Designing a minibinder against PilT

The target is the bacterial type IV pili twitching motility protein PilT: MQLSFVLQAVITQSLLPRIGGGRVPAVEVMVVTPAIRALIREDKVHQIYSAIQAGGKYGMQTMNMSLASLYLKRLITIEDAMRRSPDPNELSELIARQQMQAPARKGF

The starting binder is: MSDFEKIVEKAKKQAEKLPDLKPFHYPIEIGKNKIYIYNLIPKEELSPEELKEYLKINKKYAKKIIKKLLKKSKQ

The two are predicted to dock like this:
């Protein structure tokens, strides 16, 4: 029986007004890896957020990464994105960074 | 308190910094997997029907995310 591995994850969702009507989710996804488990035991909260940001290959993302993506896809307003952000300065930086990345990827 | 429960508590503390929202959470089990859905719900009064629709939409999106995570965990 080799099903001893169990996915443990925390998904934090906030529904925001969608431009054009309805609602869309902004989501933070944390997959509990052994590294994150160790950080929690050691109470290293700042390193947990960095691990989520770097954990895209595990499907992880922070709330700000999700908000930035929704804004750049024109699904939510900047005002609603900033209101839901736990760190609006970081959100502004992420939006700027992703704007540079998205055009460069397609413009090659 | 388990490591998973500590993680849920940290998410609750972060949500409390958003005073126009209240947290609502529930565990969800898919096979042997354990996922905690932590919803941020507007403090405005919702009728029981509006709340049901709000949570239905949240659950629909959460299931999509969980399916992606389960596919990644098998790679």
């Amino acid at each position: 029986m080799q099903l001893s591995f169990v996915l443990q994850a925390v998904i934090t969702q906030s529904l925001l007004p969608r431009i054009g009507g309805g609602r869309v989710p902004a989501v933070e996804v944390m997959v509990v890896t052994p590294a994150i488990r160790a950080l929690i035991r050691e109470d290293k909260v700042h390193q947990i957020y960095s691990a989520i940001q770097a954990g895209g290959k595990y499907g992880m993302q922070t709330m700000n990464m999700s908000l930035a993506s929704l804004y750049l896809k024109r699904l939510i307003t900047i005002e609603d994105a900033m209101r839901r952000s736990p760190d609006p300065n970081e959100l502004s930086e992420l939006i700027a960074r992703q704007q540079m990345q998205a055009p460069a990827r397609k413009g090659f | 308190m388990s490591d998973f429960e500590k993680i849920v508590e940290k998410a609750k503390k972060q949500a409390e910094k958003l005073p126009d929202l209240k947290p609502f959470h529930y565990p969800i089990e898919i096979g042997k997997n354990k996922i905690y859905i932590y919803n941020l719900i507007p403090k405005e009064e919702l009728s029981p029907e509006e709340l049901k629709e709000y949570l239905k939409i949240n659950k629909k999106y959460a299931k999509k995310i969980i399916k992606k995570l389960l596919k990644k965990s098998k790679q």

The structures and the effects of each change are all computed predictions, not measurements.

In round 1, what's the verdict on D3E+Y36W+N58R? The binder's D3, in its first helix, forms a salt bridge with target R41. Y36, in its second strand, pairs backbones with target A9 and I11, and N58, in its second helix, hydrogen-bonds to target Q13.

Result: Unfavourable, with weaker predicted binding. No reliable pose emerges. All three side chains grow, so crowding is possible. The starting design stays the parent, the best so far.

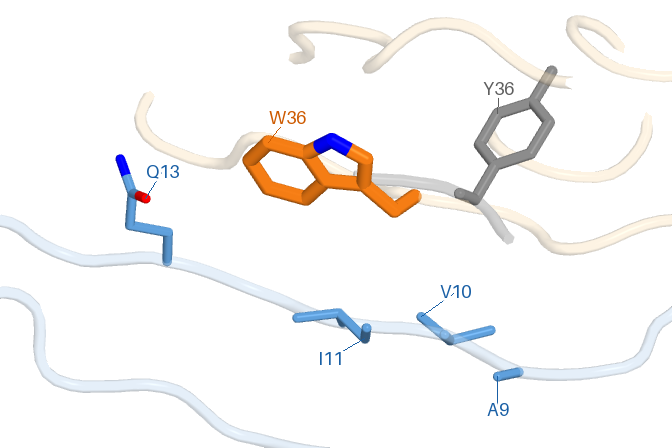
Y36W near target A9, V10, I11 and Q13, with the old side chain gray, the new one orange and target residues blue. Only one of the repeated predictions is pictured each time, with dashes for its possible hydrogen bonds; the description keeps to bonds found in a majority of the models.

With A11I+L21P+L46M in round 2, does the binder hold on any differently? Its first-strand L21 rests against target R84, while A11 and L46 have no lasting contact.

Result: Yes, its predicted hold weakens, and its placement is uncertain. Proline lacks a backbone NH and might disrupt the strand, though it isn't tested alone.

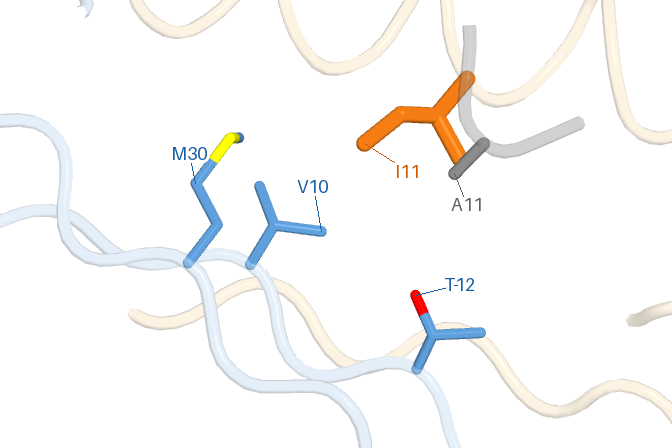
A11I near target V10, T12 and M30.

Does round 3's L40Q+E44K+Y54F strengthen or weaken the complex? Binder L40 lies against target T12 and S14 and pairs with the backbone of Q13. Binder Y54 touches target L15 and R23, while the loop residue E44 makes no consistent contact.

Result: Neither, by prediction, so the parent stays. The binder's Q40 and F54 keep the same contacts, suggesting that position 40 tolerates a polar side chain and 54 can spare its hydroxyl.

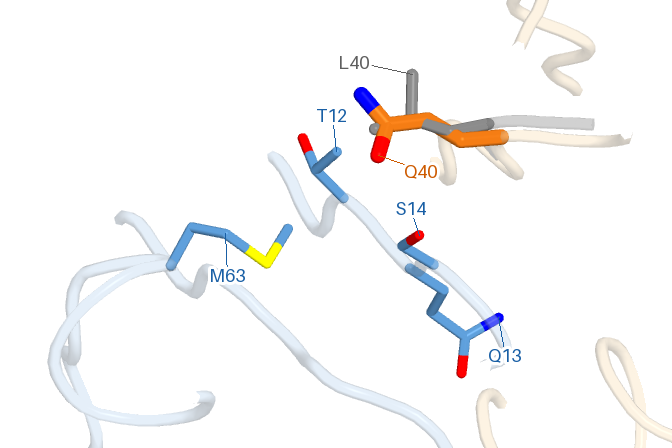
L40Q near target T12, Q13, S14 and M63.

Round 4 introduces Y38A. What happens to binding? The binder's Y38 pairs backbones with target I11 and Q13 and leans on T12.

Result: Predicted binding increases, making this the new parent. Alanine keeps those contacts, and binder Y36 now meets target V10. The ring is evidently dispensable, and removing it may let the strands settle together.

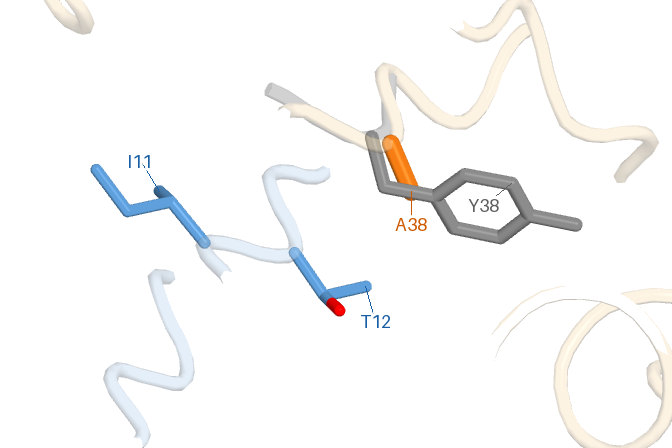
Y38A near target I11 and T12.

True or false for round 5: with A11I+A38Y+E50N, the binder binds less well than the parent. Its A11 only grazes target V10, A38 pairs with the target strand beside T12, and E50 has no regular partner.

Result: True, it is predicted to bind less well. The pose shifts, and binder I11 and Y38 both touch target V10, while N50 hydrogen-bonds to target R23. But the binder loses hydrogen bonds from position 38 to target Q13 and from N33 to target L7. This fits a preference for a small residue at 38.

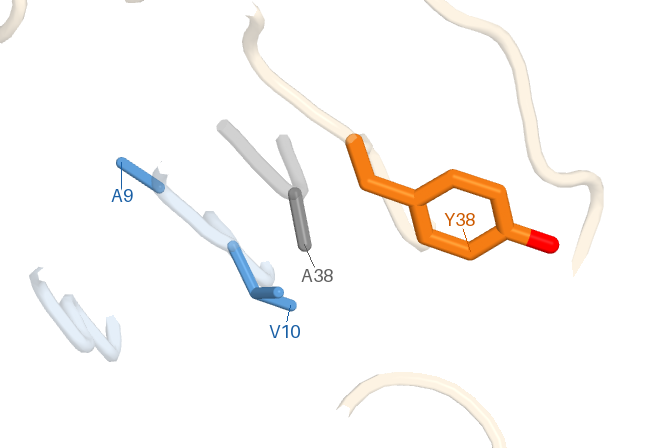
A38Y near target A9 and V10, with the two binders superimposed.

After round 6's Y36R+I37V+L70E, does the binder attach better? Its Y36 covers target V10, I37 brushes target I11, and L70 in the second helix contacts target L7.

Result: No, it is expected to attach less well, and no dependable pose appears. Two charges arrive at hydrophobic contacts, where shedding water would be costly.

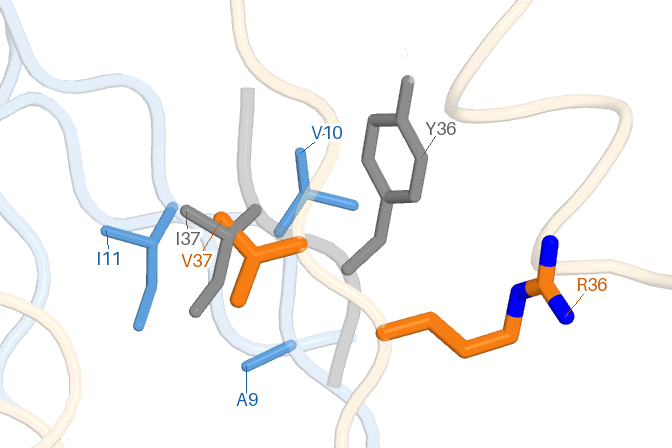
Y36R and I37V near target A9, V10 and I11, overlaid on the parent's pose.

What's the verdict on L21E in round 7? The binder's L21 sits against target R84.

Result: Very unfavourable, with far weaker predicted binding and no trustworthy pose. Glutamate might seem a natural partner for arginine, but leucine may be serving the nonpolar part of that side chain, or supporting the binder's own fold.

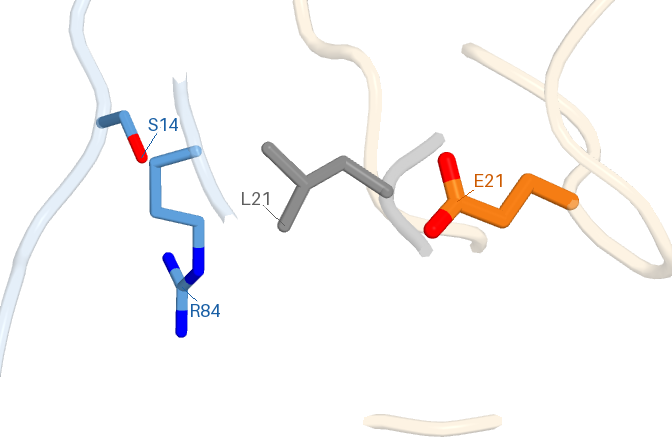
L21E near target S14 and R84, overlaid on the parent's pose.

If round 8 swaps in K34F, does the binder's hold change? Its K34 makes backbone hydrogen bonds with target L7 and A9.

Result: Yes, the predicted hold is much weaker, with no settled pose. Phenylalanine could in principle make the same backbone bonds, so the contacts don't explain this loss.

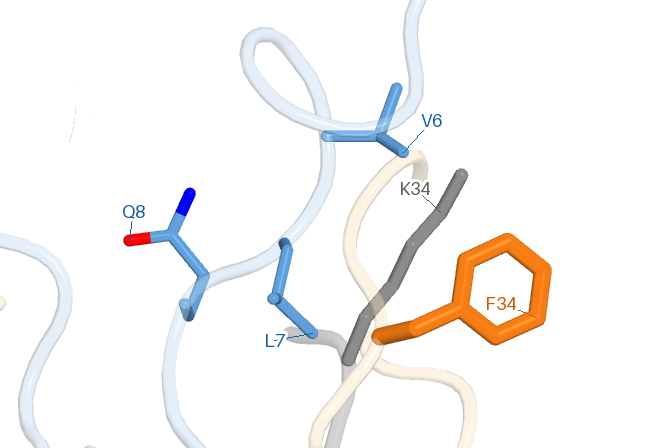
K34F near target V6, L7 and Q8.

Does Y36M+L40R+L70D, in round 9, strengthen or weaken the complex? The binder's Y36 touches target V10, L40 lies along target T12 to S14, and L70 meets target L7.

Result: It greatly weakens the predicted complex, leaving the pose unresolved. As in round 6, an acid faces the target's leucine and position 36 loses its ring. Either could matter, as could the new arginine.

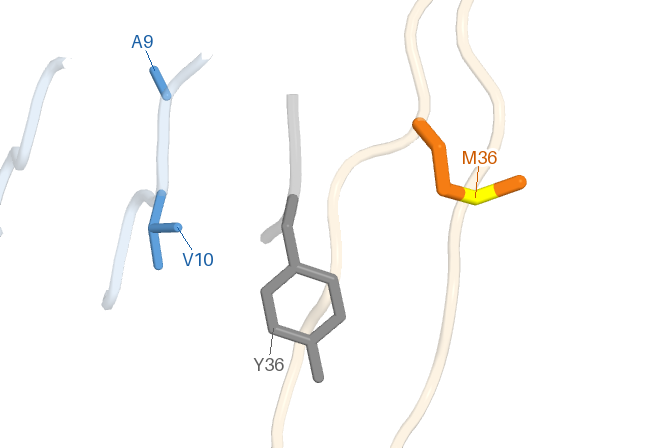
Y36M near target A9 and V10, overlaid on the parent's pose.

What happens to binding when round 10 brings in D3K+I35Y+N39S? Binder D3 touches target R37 and forms a salt bridge with R41. On the binder's second strand, I35 contacts target L7 and I11, and N39 hydrogen-bonds to target Q13.

Result: Predicted binding decreases, and no clear pose is found. Lysine could be repelled by the two arginines, and tyrosine may be too large for the isoleucine's space.

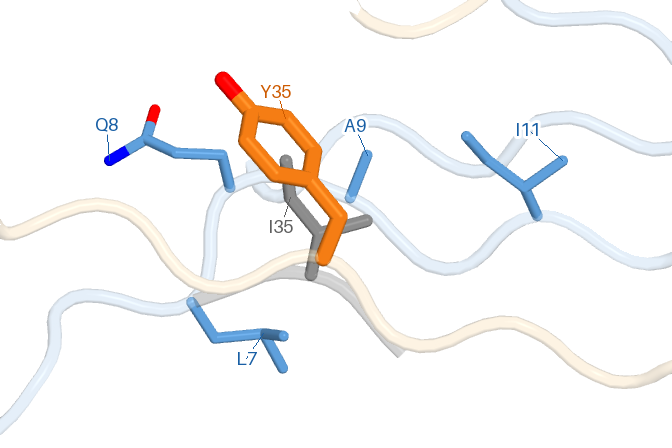
I35Y near target L7, Q8, A9 and I11.

True or false for round 11: Y54H+N58Q+K72L leaves the binder binding less well. All three sit in its second helix. Y54 touches target L15 and R23 and hydrogen-bonds to L15's backbone, N58 bonds to target Q13, and K72 lies against target Y58 and G59.

Result: False; predicted binding is far better, and this becomes the parent. Binder H54 hydrogen-bonds to target R23, the longer Q58 packs against target Q13 and bonds to its backbone, and L72 gives target Y58 a nonpolar neighbour. Binder S73 also gains a backbone bond to target F5. The helix seems better anchored at both ends, though no single change can take the credit.

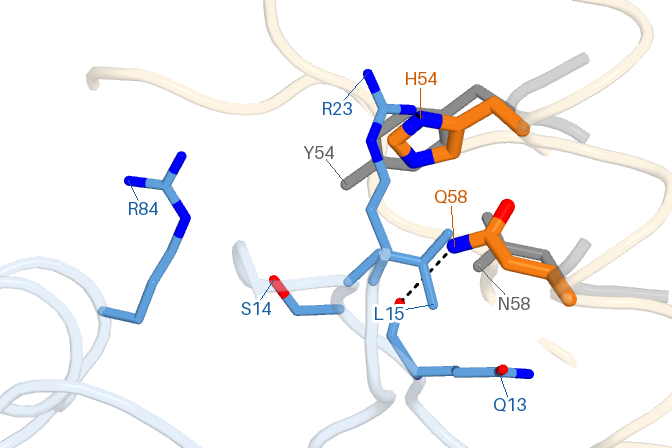
N58Q and Y54H near target Q13, S14, L15, R23 and R84.

Does the binder attach better after K32R+L40F+Y61F in round 12? Its loop residue K32 touches target V6, L40 spans target T12 to S14, and Y61 in the second helix rests on target P25.

Result: No, predicted attachment is much poorer. Most contacts survive, although binder F40 no longer packs against target Q13 and F4 loses target A9. Such modest differences don't readily explain so large a drop.

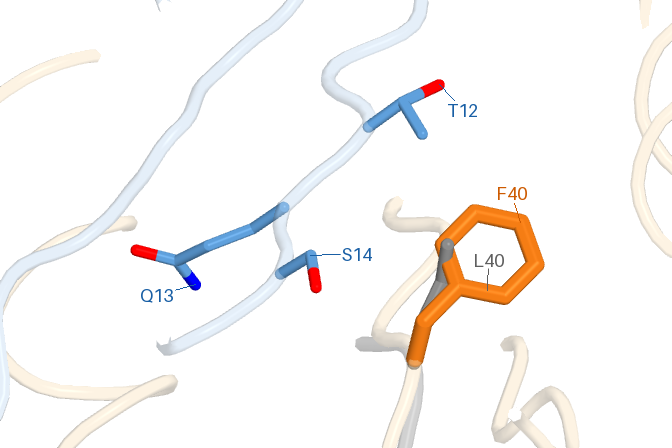
L40F near target T12, Q13 and S14.

What's the verdict on round 13's A11I+Y36H+Y61E? Binder A11 just reaches target V10, Y36 touches that valine while pairing with the target strand, and Y61 contacts target P25.

Result: Favourable: predicted binding improves, and the trio joins the parent. Binder I11 packs against target V10, H36 keeps the tyrosine's contacts, and E61 touches target Q13 as well as P25. The binder's F4, I35 and I37 gain packing on target V10, A9 and I11 respectively, suggesting a snugger fit. A11I also appeared in two losing rounds, a reminder that a group's outcome says little about each member.

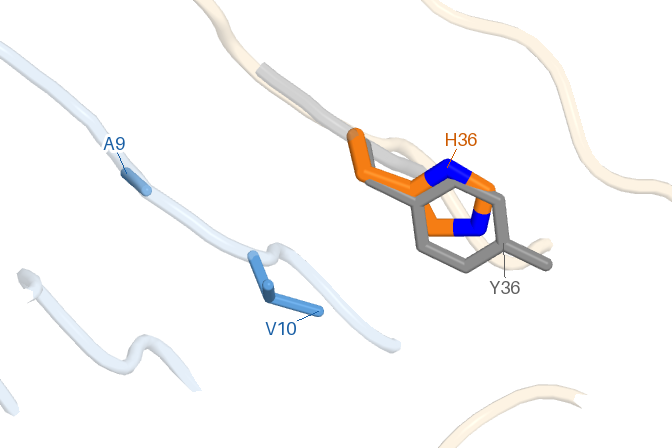
Y36H near target A9 and V10.

With E61K in round 14, does the binder hold on any differently? Its E61 lies against target Q13 and P25.

Result: Not really; the prediction is about the same, and the parent keeps E61. Lysine touches target P25 and V27, while binder L69 and L72 lose target V31 and Y58. Charge seems to matter little here, perhaps because both side chains pack with their carbon stems.

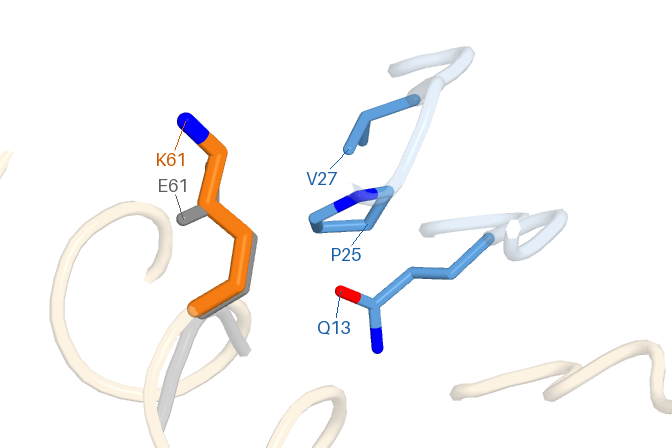
E61K near target Q13, P25 and V27.

Does N39S+H54R+E61R strengthen or weaken the complex in round 15? Binder N39 and H54 hydrogen-bond to target Q13 and R23 respectively, and E61 touches target Q13 and P25.

Result: It sharply weakens the predicted complex. The binder adopts a different pose, with S39 against target V6 and neither new arginine in lasting contact. Repulsion between binder R54 and target R23 is plausible, while round 14 argues against blaming positive charge at 61 alone.

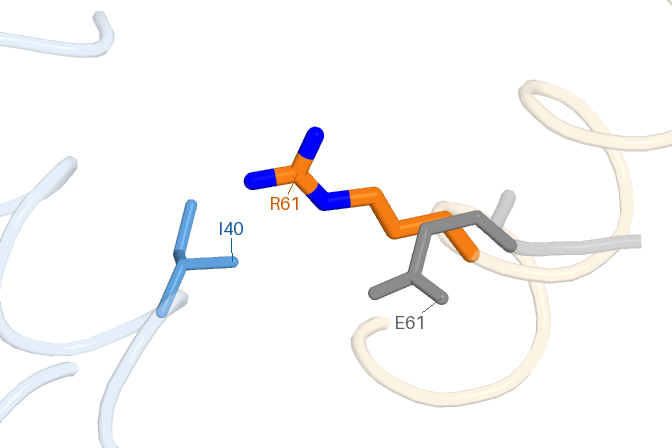
E61R and target I40, with the two binders superimposed.

Round 16 introduces L69I+L70E+L72H. What happens to binding? In the binder's second helix, L69 nestles among target L7, V29, V31 and G59, L70 touches target L7, and L72 meets target Y58.

Result: Predicted binding falls steeply. Binder I69 retains only target L7 and V31, and E70 hardly reaches L7, although H72 touches target K57 and Y58. The binder also loses S73's bond to target F5 and D3's salt bridge to target R37. This hydrophobic patch probably suits the leucines better.

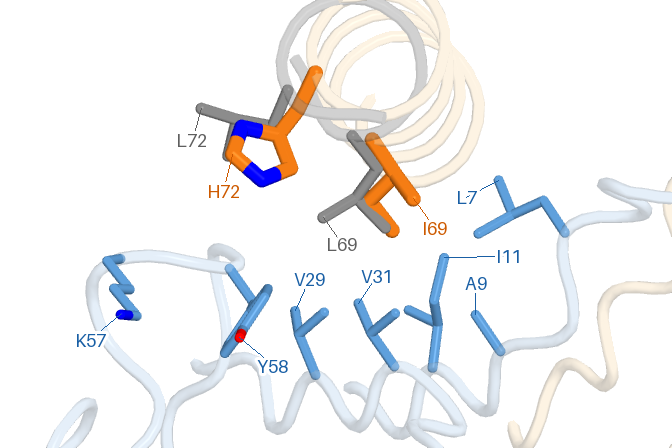
L69I and L72H near target L7, A9, I11, V29, V31, K57 and Y58.

True or false for round 17: with N33D+I35N+E61S, the binder no longer matches the parent. Its N33 hydrogen-bonds to the backbone of target L7, I35 packs against target L7, A9 and I11, and E61 touches target Q13 and P25.

Result: True, it is predicted to bind far less well, with no convincing pose. Asparagine is a poor match for three nonpolar neighbours, and aspartate lacks the side-chain donor N33 may have been using.

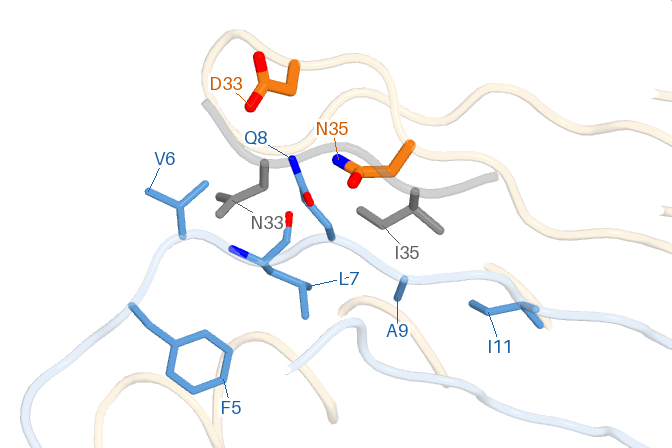
I35N and N33D near target F5 through A9 and I11, overlaid on the parent's pose.

The best design overall comes from round 13. It carries A11I+Y36H+Y38A+Y54H+N58Q+Y61E+K72L, has a confidently modelled interface, and is predicted to bind far better than the start.

Its sequence is: MSDFEKIVEKIKKQAEKLPDLKPFHYPIEIGKNKIHIANLIPKEELSPEELKEHLKIQKKEAKKIIKKLLKLSKQ

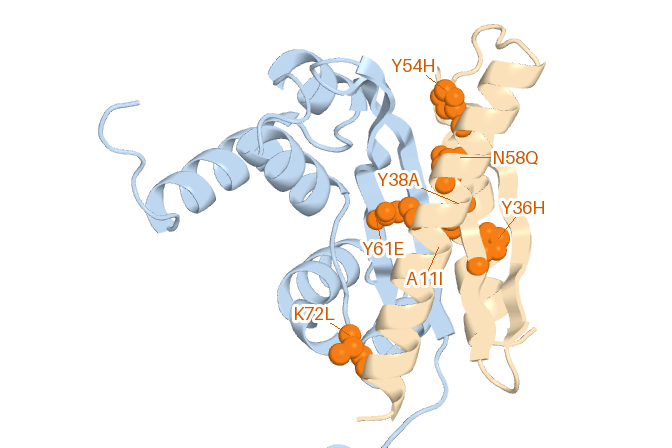
The whole final complex, with the target pale blue, the binder pale orange and the changed side chains as orange spheres.

The predictions favor a binder that lays a strand along target L7 to Q13, paired through the backbones of binder positions 34, 36, 38 and 40. Alanine beats tyrosine at 38. The best design has histidine at 36, isoleucines at 35 and 37, and hydrogen-bonding asparagines at 33 and 39.

Around that strand, the favored pattern is nonpolar packing: binder F4, I7 and I11 against the surface around target V10, V32 and I40, and binder I65, L69, L70 and L72 against target L7, V29, V31 and Y58. Polar partners complete it, with binder D3 at target R37 and R41, H54 at target R23, and Q58 at target Q13. Binder position 61 accepts glutamate or lysine.

The clearest things to avoid in the binder are L21E and K34F, each very costly in prediction on its own. Grouped changes also argue, less firmly, against acids at 70, tyrosine or asparagine at 35, arginine or phenylalanine at 40, and positive charges at 3 or 54, facing the target's arginines.